Redesigning a nanobody against an ABM domain-containing protein

A loop serine, able to hydrogen bond through both backbone and hydroxyl, marks the site on this target, an ABM domain-containing protein from Bacillales. Nearby lie an acidic loop and a helix bearing a phenylalanine.

Target sequence: MTNLVNNAILKAKAGHEEQLKAELVKMLEPSRNESGCIQYTLHESIEPGVFVFYEIWEDEAALEFHMNTPHFKSYRENIASLVDSREAFRLHKVEQ

Starting nanobody sequence: QVQLVETGGGLVQPGGSLRLSCTASGFPFGKHGMNWVRQAPGKGLEWLSRIFAHSGPTKYADSVKGRFTISRDNAKNTLYLQMNSLQPDDTAVYFCARRGPPSPGDLEALDSWGQGTQVTVSS

Backbone model:
């Protein structure tokens, strides 16, 4: 039984890169404090204006809980005018 | 019915070590995240550590990181807390607790508790 990996990829509108980054950083501590959160890491791509959350959740119920928190809802509202796109992928690790 | 029983508390000198055990019954132990919590005299509950269900990632409060180690033996339905470098501020009742549904915080997540075991650190 494997934990659930979630990647969320966000592309900033031109000129909003630093504002988007600031909003994304606010997600780190509250998400990491959730009881079902194993890892919650923000990466900035070498391509300007692209950001990735790398998340590991105990299970799907933990991720569903995360998406219904006040901090998740606030983040979605606050970034709506800052992004060109946001995509999220629920993933399993491919083992060799 | 869920039961959690802590053992291994006692009196120890500053700088000493203790190993607490928590024996679990009445639920599929290996499928649940397990936690240690303490309550010092006159203080509220302090969450210390969790070991997650899926092969044991661990999480620690800053106050104990580096000194305390959580572990589990699923074959024996037993949770452990190795406590090293104990100081008088570690004096507390220590509780074993099972994680329930996801929650915004670590204490709020706990749905079943043991009776606690007293740890006293005194010279």
């Amino acid at each position: 039984m494997t934990n659930l990996v979630n990647n969320a990829i966000l592309k900033a509108k031109a000129g909003h890169e630093e504002q988007l980054k600031a909003e994304l950083v606010k997600m780190l501590e509250p998400s990491r404090n959730e009881s079902g959160c194993i890892q919650y890491t923000l990466h900035e791509s070498i391509e300007p204006g692209v950001f990735v959350f790398y998340e590991i959740w105990e299970d799907e119920a933990a991720l569903e809980f995360h998406m219904n928190t006040p901090h998740f809802k606030s983040y979605r509202e606050n970034i709506a005018s800052l992004v060109d796109s946001r995509e999220a992928f629920r993933l399993h690790k491919v083992e060799q | 019915q869920v039961q959690l029983v802590e053992t291994g508390g006692g009196l120890v000198q500053p700088g000493g070590s203790l190993r607490l055990s928590c024996t679990a019954s009445g639920f599929p132990f290996g499928k649940h995240g397990m936690n240690w919590v303490r309550q010092a005299p006159g203080k509220g509950l302090e969450w210390l550590s969790r070991i997650f269900a899926h092969s044991g990632p661990t999480k620690y409060a800053d106050s104990v990181k580096g000194r305390f180690t959580i572990s589990r033996d699923n074959a024996k339905n037993t949770l452990y807390l190795q406590m090293n470098s104990l100081q008088p501020d570690d004096t507390a009742v220590y509780f074993c607790a099972r994680r329930g549904p996801p929650s915004p915080g670590d204490l709020e997540a706990l749905d079943s508790w043991g009776q606690g075991t007293q740890v006293t650190v005194s010279s």

Every structure and binding outcome here is computed rather than measured. Numbering runs sequentially along each chain, following no antibody scheme, and substitutions are always in the binder.

The starting design is the first running best. Its R50 in CDR2 and S103 in CDR3 hydrogen bond to that serine, target S35, while its R99 forms a salt bridge with target E58.

Step 1. When H to V at position 54, K to N at 59 and S to M at 103 are modeled, the complex is destabilized. Binder H54 had rested on target M1, N3 and E58, while K59 and S103 hydrogen bonded to target R32 and S35, respectively. No reliable pose emerges to show which change matters.

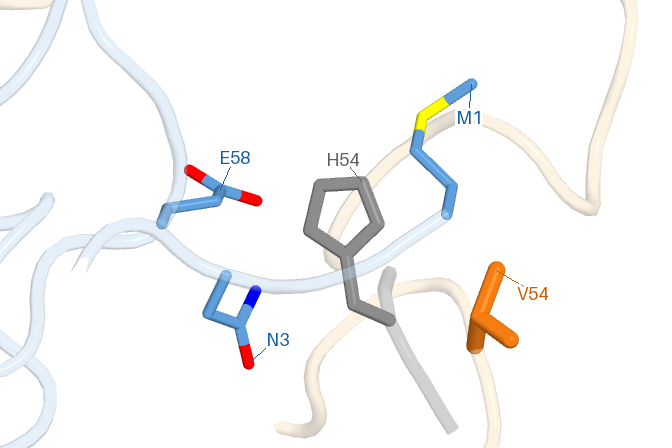
H to V at position 54, overlaid on the earlier pose, with the old side chain gray, the new orange, and target M1, N3 and E58 blue. Only one of the repeated predictions is pictured each time, with dashes for its possible hydrogen bonds; the text goes by what most predictions agree on, which may be fewer bonds.

Step 2. Introduced into the running best, K to Y at position 59, P to V at 102 and S to V at 103 produce a predicted loss in binding. The binder gives up hydrogen-bonding side chains and a proline lying against target A61, A62 and F65. Its new placement is uncertain.

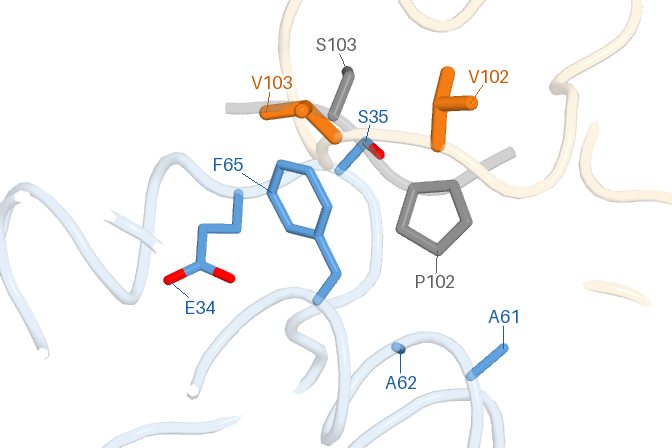
P to V at 102 and S to V at 103, overlaid near target S35, A62 and F65.

Step 3. Modeling suggests that, upon R to Y at position 50, the binder loses affinity. Arginine had reached the backbone of target S35. A stiffer, uncharged tyrosine perhaps cannot, though no dependable pose confirms this.

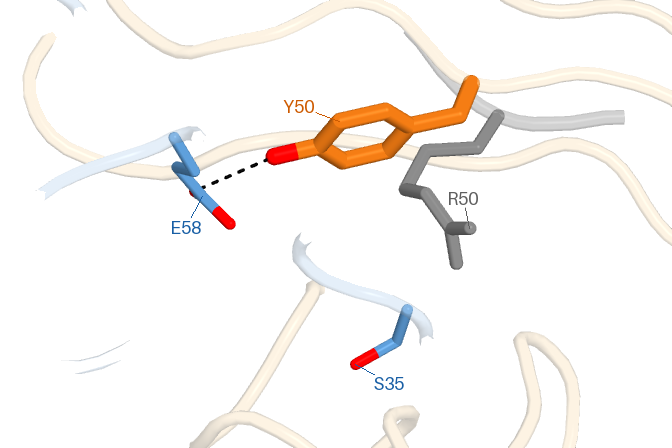
R to Y at 50, with target S35 and E58.

Step 4. Should the binder carry H to Q at position 54, R to L at 99 and S to G at 103, its predicted affinity rises sharply. Binder Q54 and L99 only graze the target, and the salt bridge to target E58 disappears. Binder G103 keeps the backbone hydrogen bonds to target S35. Glycine may ease that close approach, but no substitution is isolated. This becomes the running best.

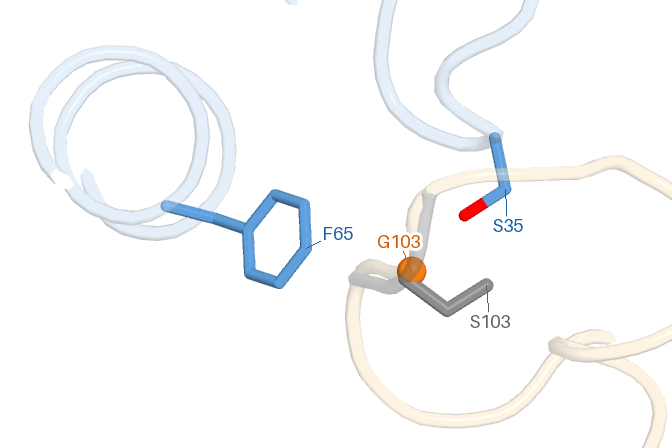
S to G at 103, with target S35 and F65.

Step 5. The variant with A to K at position 53 is predicted to bind more strongly than the running best. Alanine had no lasting contact, whereas lysine lies against target E58 and forms a salt bridge with target D59. A long, positive side chain appears to suit this acidic loop, and it is carried forward.

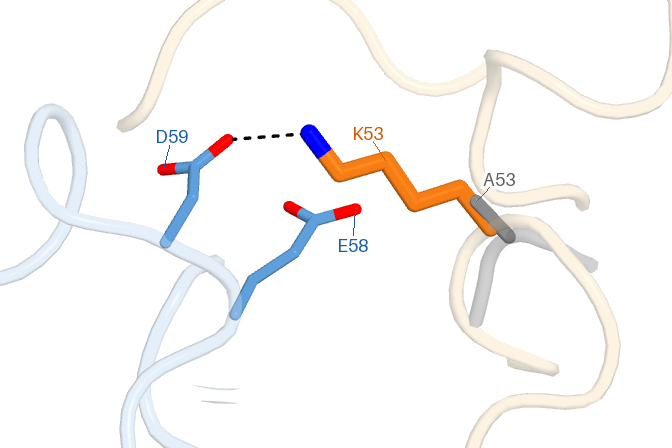
A to K at 53, with target E58 and D59.

Step 6. The computed outcome of G to H at position 33 is a greatly destabilized complex. This CDR1 glycine sat just within reach of target E58. The variant has no trustworthy pose, possibly because a ring cannot fit there.

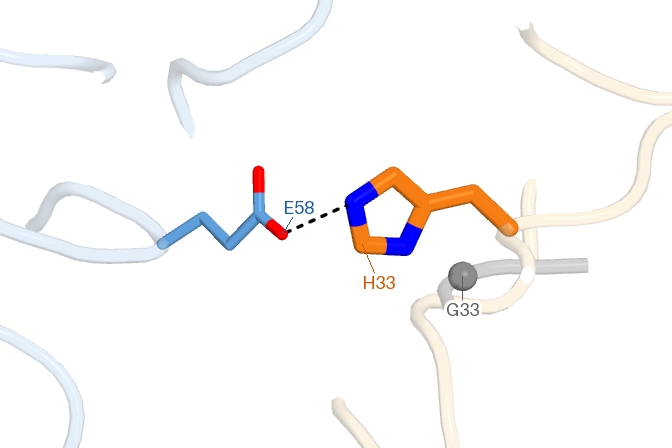
G to H at 33, with target E58.

Step 7. When R to G at position 50, F to V at 52, L to I at 99 and D to S at 106 are modeled, the complex is severely destabilized. The binder loses the arginine bonded to target S35 and the ring covering target G36, I38 and E58. Either loss could matter, but the new pose is unresolved.

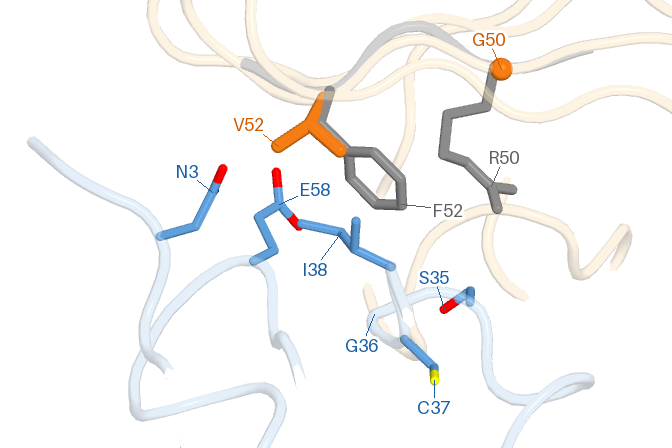
F to V at 52 and R to G at 50, overlaid near target S35, I38 and E58.

Step 8. Introduced together, K to D at position 53, K to L at 59 and G to M at 105 produce a large predicted loss in binding. No clear pose results. Aspartate plausibly repels target D59, and leucine cannot reproduce lysine's hydrogen bonds to the target backbone at R32 and E34.

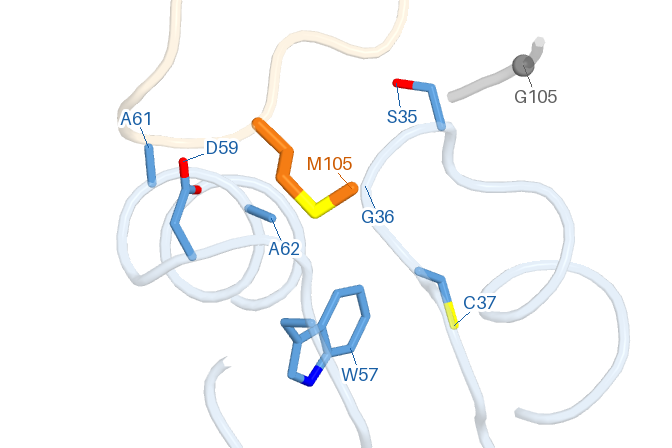
G to M at 105, overlaid near target S35, W57 and D59.

Step 9. Modeling suggests that, upon Q to Y at position 54, the binder roughly retains its affinity. Tyrosine settles against target M1, which glutamine only brushed, so extra contact with this chain end seems worth little. The running best stands.

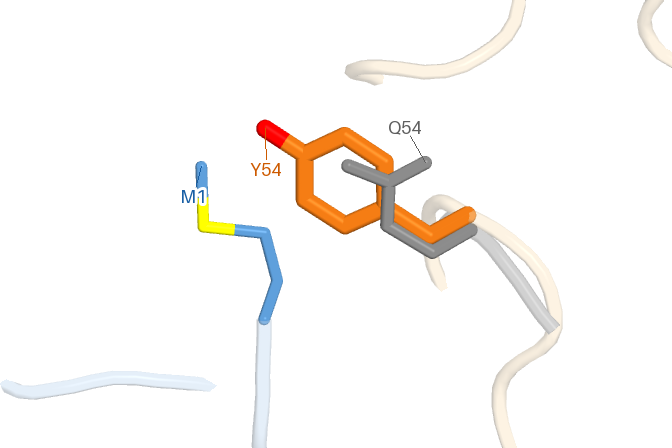
Q to Y at 54, with target M1.

Step 10. Should the binder carry P to G at position 102, its expected affinity falls steeply. Proline had nestled against target A62 and F65, and the variant cannot be placed reliably. Glycine probably costs both nonpolar contact and CDR3 stiffness.

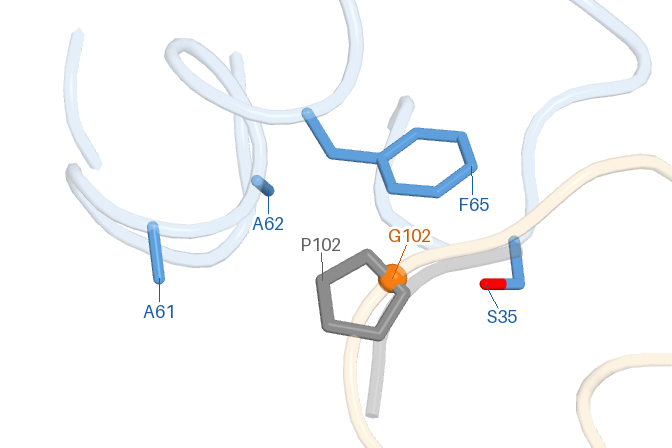
P to G at 102, with target A61, A62 and F65.

Step 11. The variant with Q to H at position 54, D to L at 106 and A to G at 109 is predicted to bind less strongly than the running best. Contacts actually grow: binder H54 leans on target M1, and binder L106 turns a glancing contact with target N33 into packing and a backbone hydrogen bond. They leave the loss unexplained.

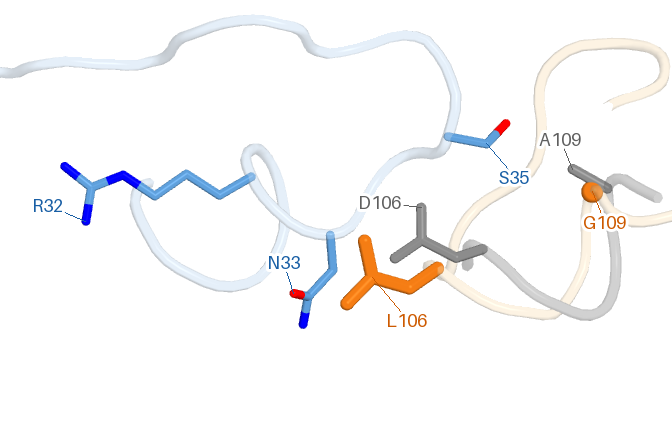
D to L at 106 and A to G at 109, with target R32, N33 and S35.

Step 12. The computed outcome of K to A at position 53, L to R at 99, G to Y at 105 and D to I at 106 is a much less stable complex. Removing the salt bridge to target D59 is a likely contributor, although the pose is too uncertain to assign blame.

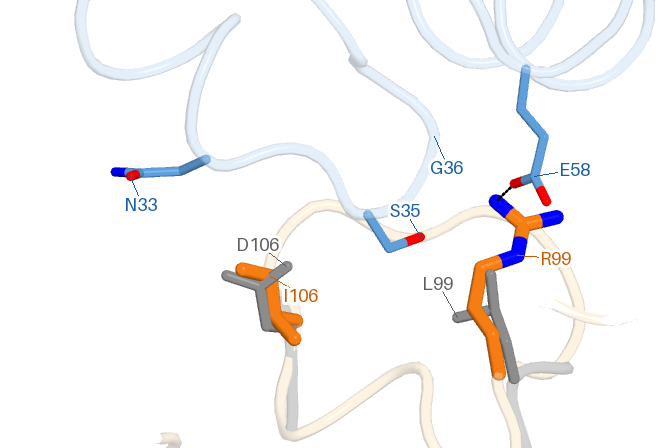
L to R at 99 and D to I at 106, with target N33, S35 and E58.

Step 13. When Q to Y at position 54, L to R at 99, P to L at 104 and G to N at 105 are modeled, the complex is stabilized. Binder R99 regains its salt bridge to target E58 and bonds to the backbone of target S35. Binder L104 extends proline's packing from target F65 to T69 and adds a backbone hydrogen bond with target E34. These may drive the gain, since binder Y54 and N105 touch little. All four substitutions are carried forward.

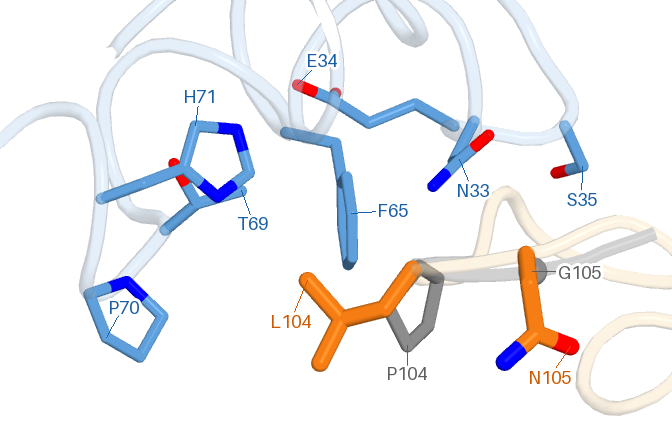
P to L at 104 and G to N at 105, with target E34, F65 and T69.

Step 14. Introduced into the running best, K to Y at position 53 produces a large predicted loss in binding. Tyrosine reaches target M1 and the backbone of target E58 but forfeits the salt bridge with target D59. Neutral contacts apparently cannot replace that charge pairing.

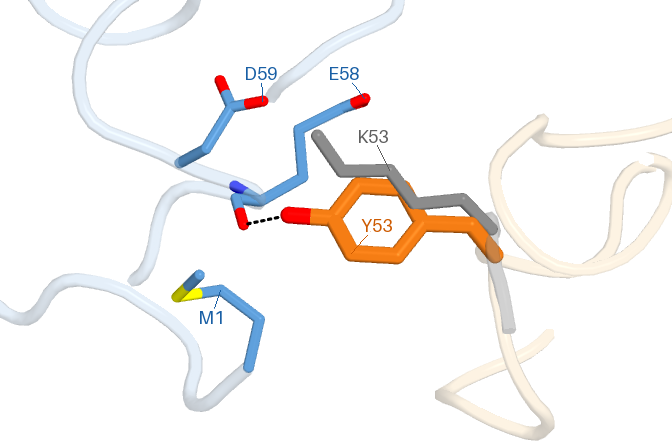
K to Y at 53, with target M1, E58 and D59.

Step 15. Modeling suggests that, upon R to K at position 50, the binder gains affinity. Lysine keeps the hydrogen bond to target S35 but releases target C37. Binder K59 leaves target R32 to bond with the target backbone at C37 and I38, a rearrangement the slimmer side chain may permit. This becomes the running best.

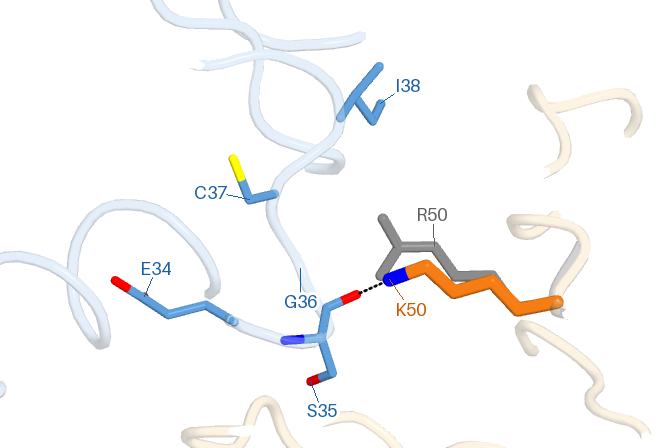
R to K at 50, with target S35, C37 and I38.

Step 16. Should the binder carry K to G at position 53, K to L at 59 and P to A at 102, its predicted affinity drops sharply. The old side chains held the target's D59, its C37 and I38, and its helix, respectively. No convincing pose remains, and their contributions cannot be separated.

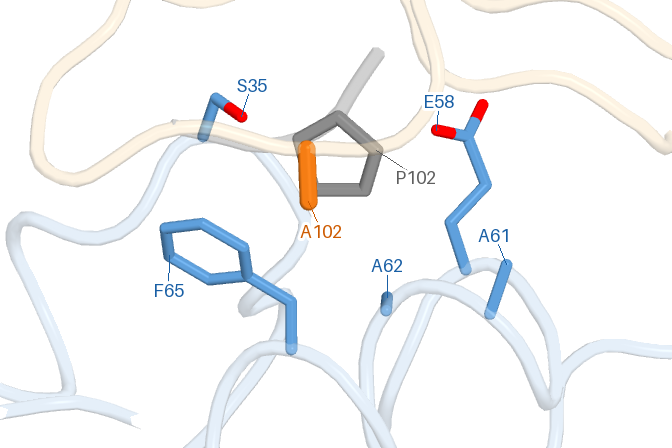
P to A at 102, with target A61, A62 and F65.

Step 17. The variant with F to R at position 52, K to Y at 53, R to N at 99 and P to W at 102 is predicted to bind far less strongly than the running best. Binder R52 pairs with target E58, and tryptophan spreads across the site. However, the pose shifts, the salt bridges from binder positions 53 and 99 vanish, and contacts with target C37 and I38 are lost, which probably outweighs the additions.

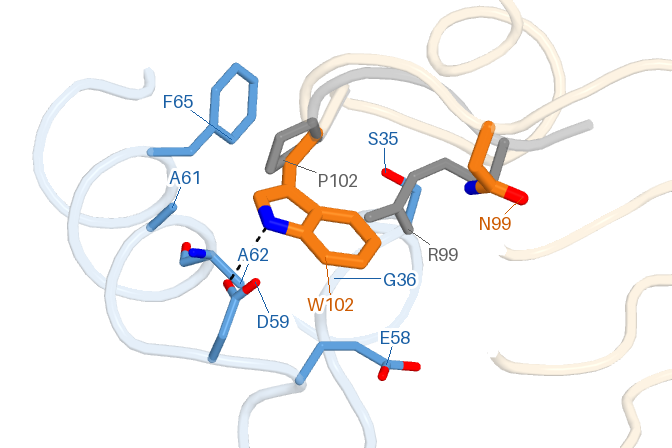
P to W at 102 and R to N at 99, with target E58, D59 and F65.

Step 18. The computed outcome of K to A at position 53 is a strongly destabilized complex. Alanine cannot reach target D59, and binder R99 also loses its hydrogen bond to target S35. This lone substitution supports lysine's role as an anchor.

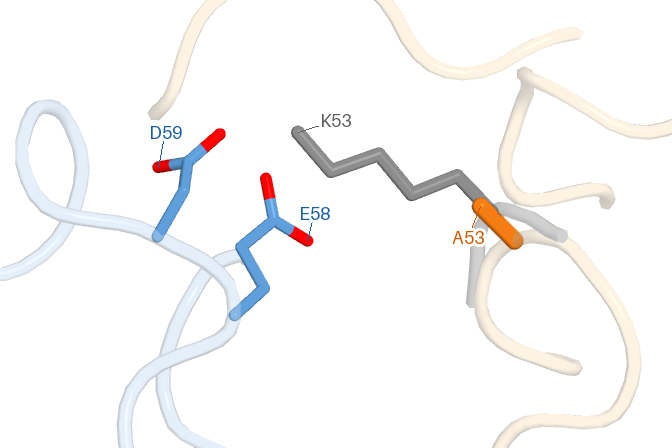
K to A at 53, with target E58 and D59.

Step 19. When K to A at position 53, Y to H at 54 and P to A at 101 are modeled, the complex is destabilized. The salt bridge to target D59 goes again, while binder H54 still meets target M1 and binder A101 still skims target S35. The contacts do not explain why this loss is milder than in step 18.

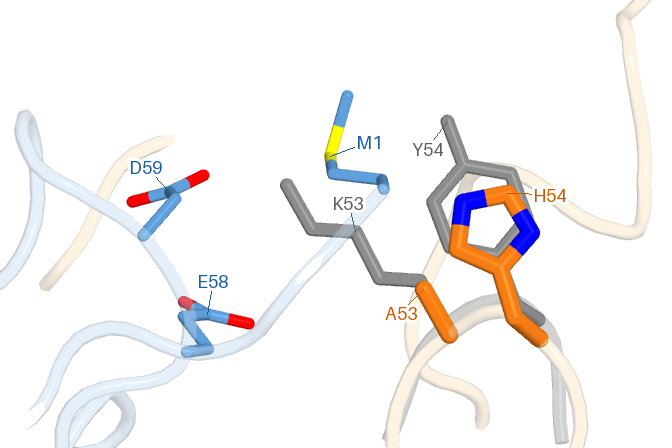
K to A at 53 and Y to H at 54, with target M1, E58 and D59.

The best design overall comes from step 15. It carries K50, K53, Y54, G103, L104 and N105, with R99 restored, and is predicted to bind far better than the start, in a well-defined pose.

Final sequence: QVQLVETGGGLVQPGGSLRLSCTASGFPFGKHGMNWVRQAPGKGLEWLSKIFKYSGPTKYADSVKGRFTISRDNAKNTLYLQMNSLQPDDTAVYFCARRGPPGLNDLEALDSWGQGTQVTVSS

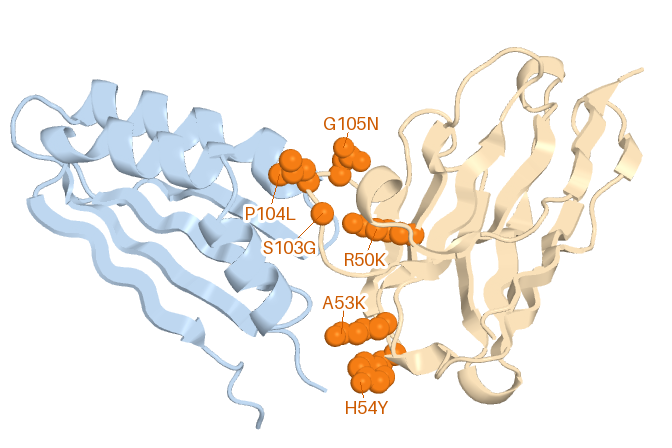
The final complex, with the target pale blue, the binder pale orange and side chains that differ from the start as orange spheres.

The predictions favor a binder that meets the target's acidic loop with positive charge, most clearly binder K53 against target D59. Binder R99 pairs with target E58, though leucine is tolerated there in step 4. They also favor hydrogen bonds to the target backbone from S35 to I38, supplied by binder K50, K59 and the backbone of G103. Nonpolar side chains complete the interface: binder F52 and P57 on target I38, and binder P102 and L104 around target F65. Binder position 54 appears more permissive.

The predictions disfavor replacing the binder's K53, putting rings at its positions 33 or 50, loosening its position 102 to glycine, and adding contact surface at the expense of charge pairs.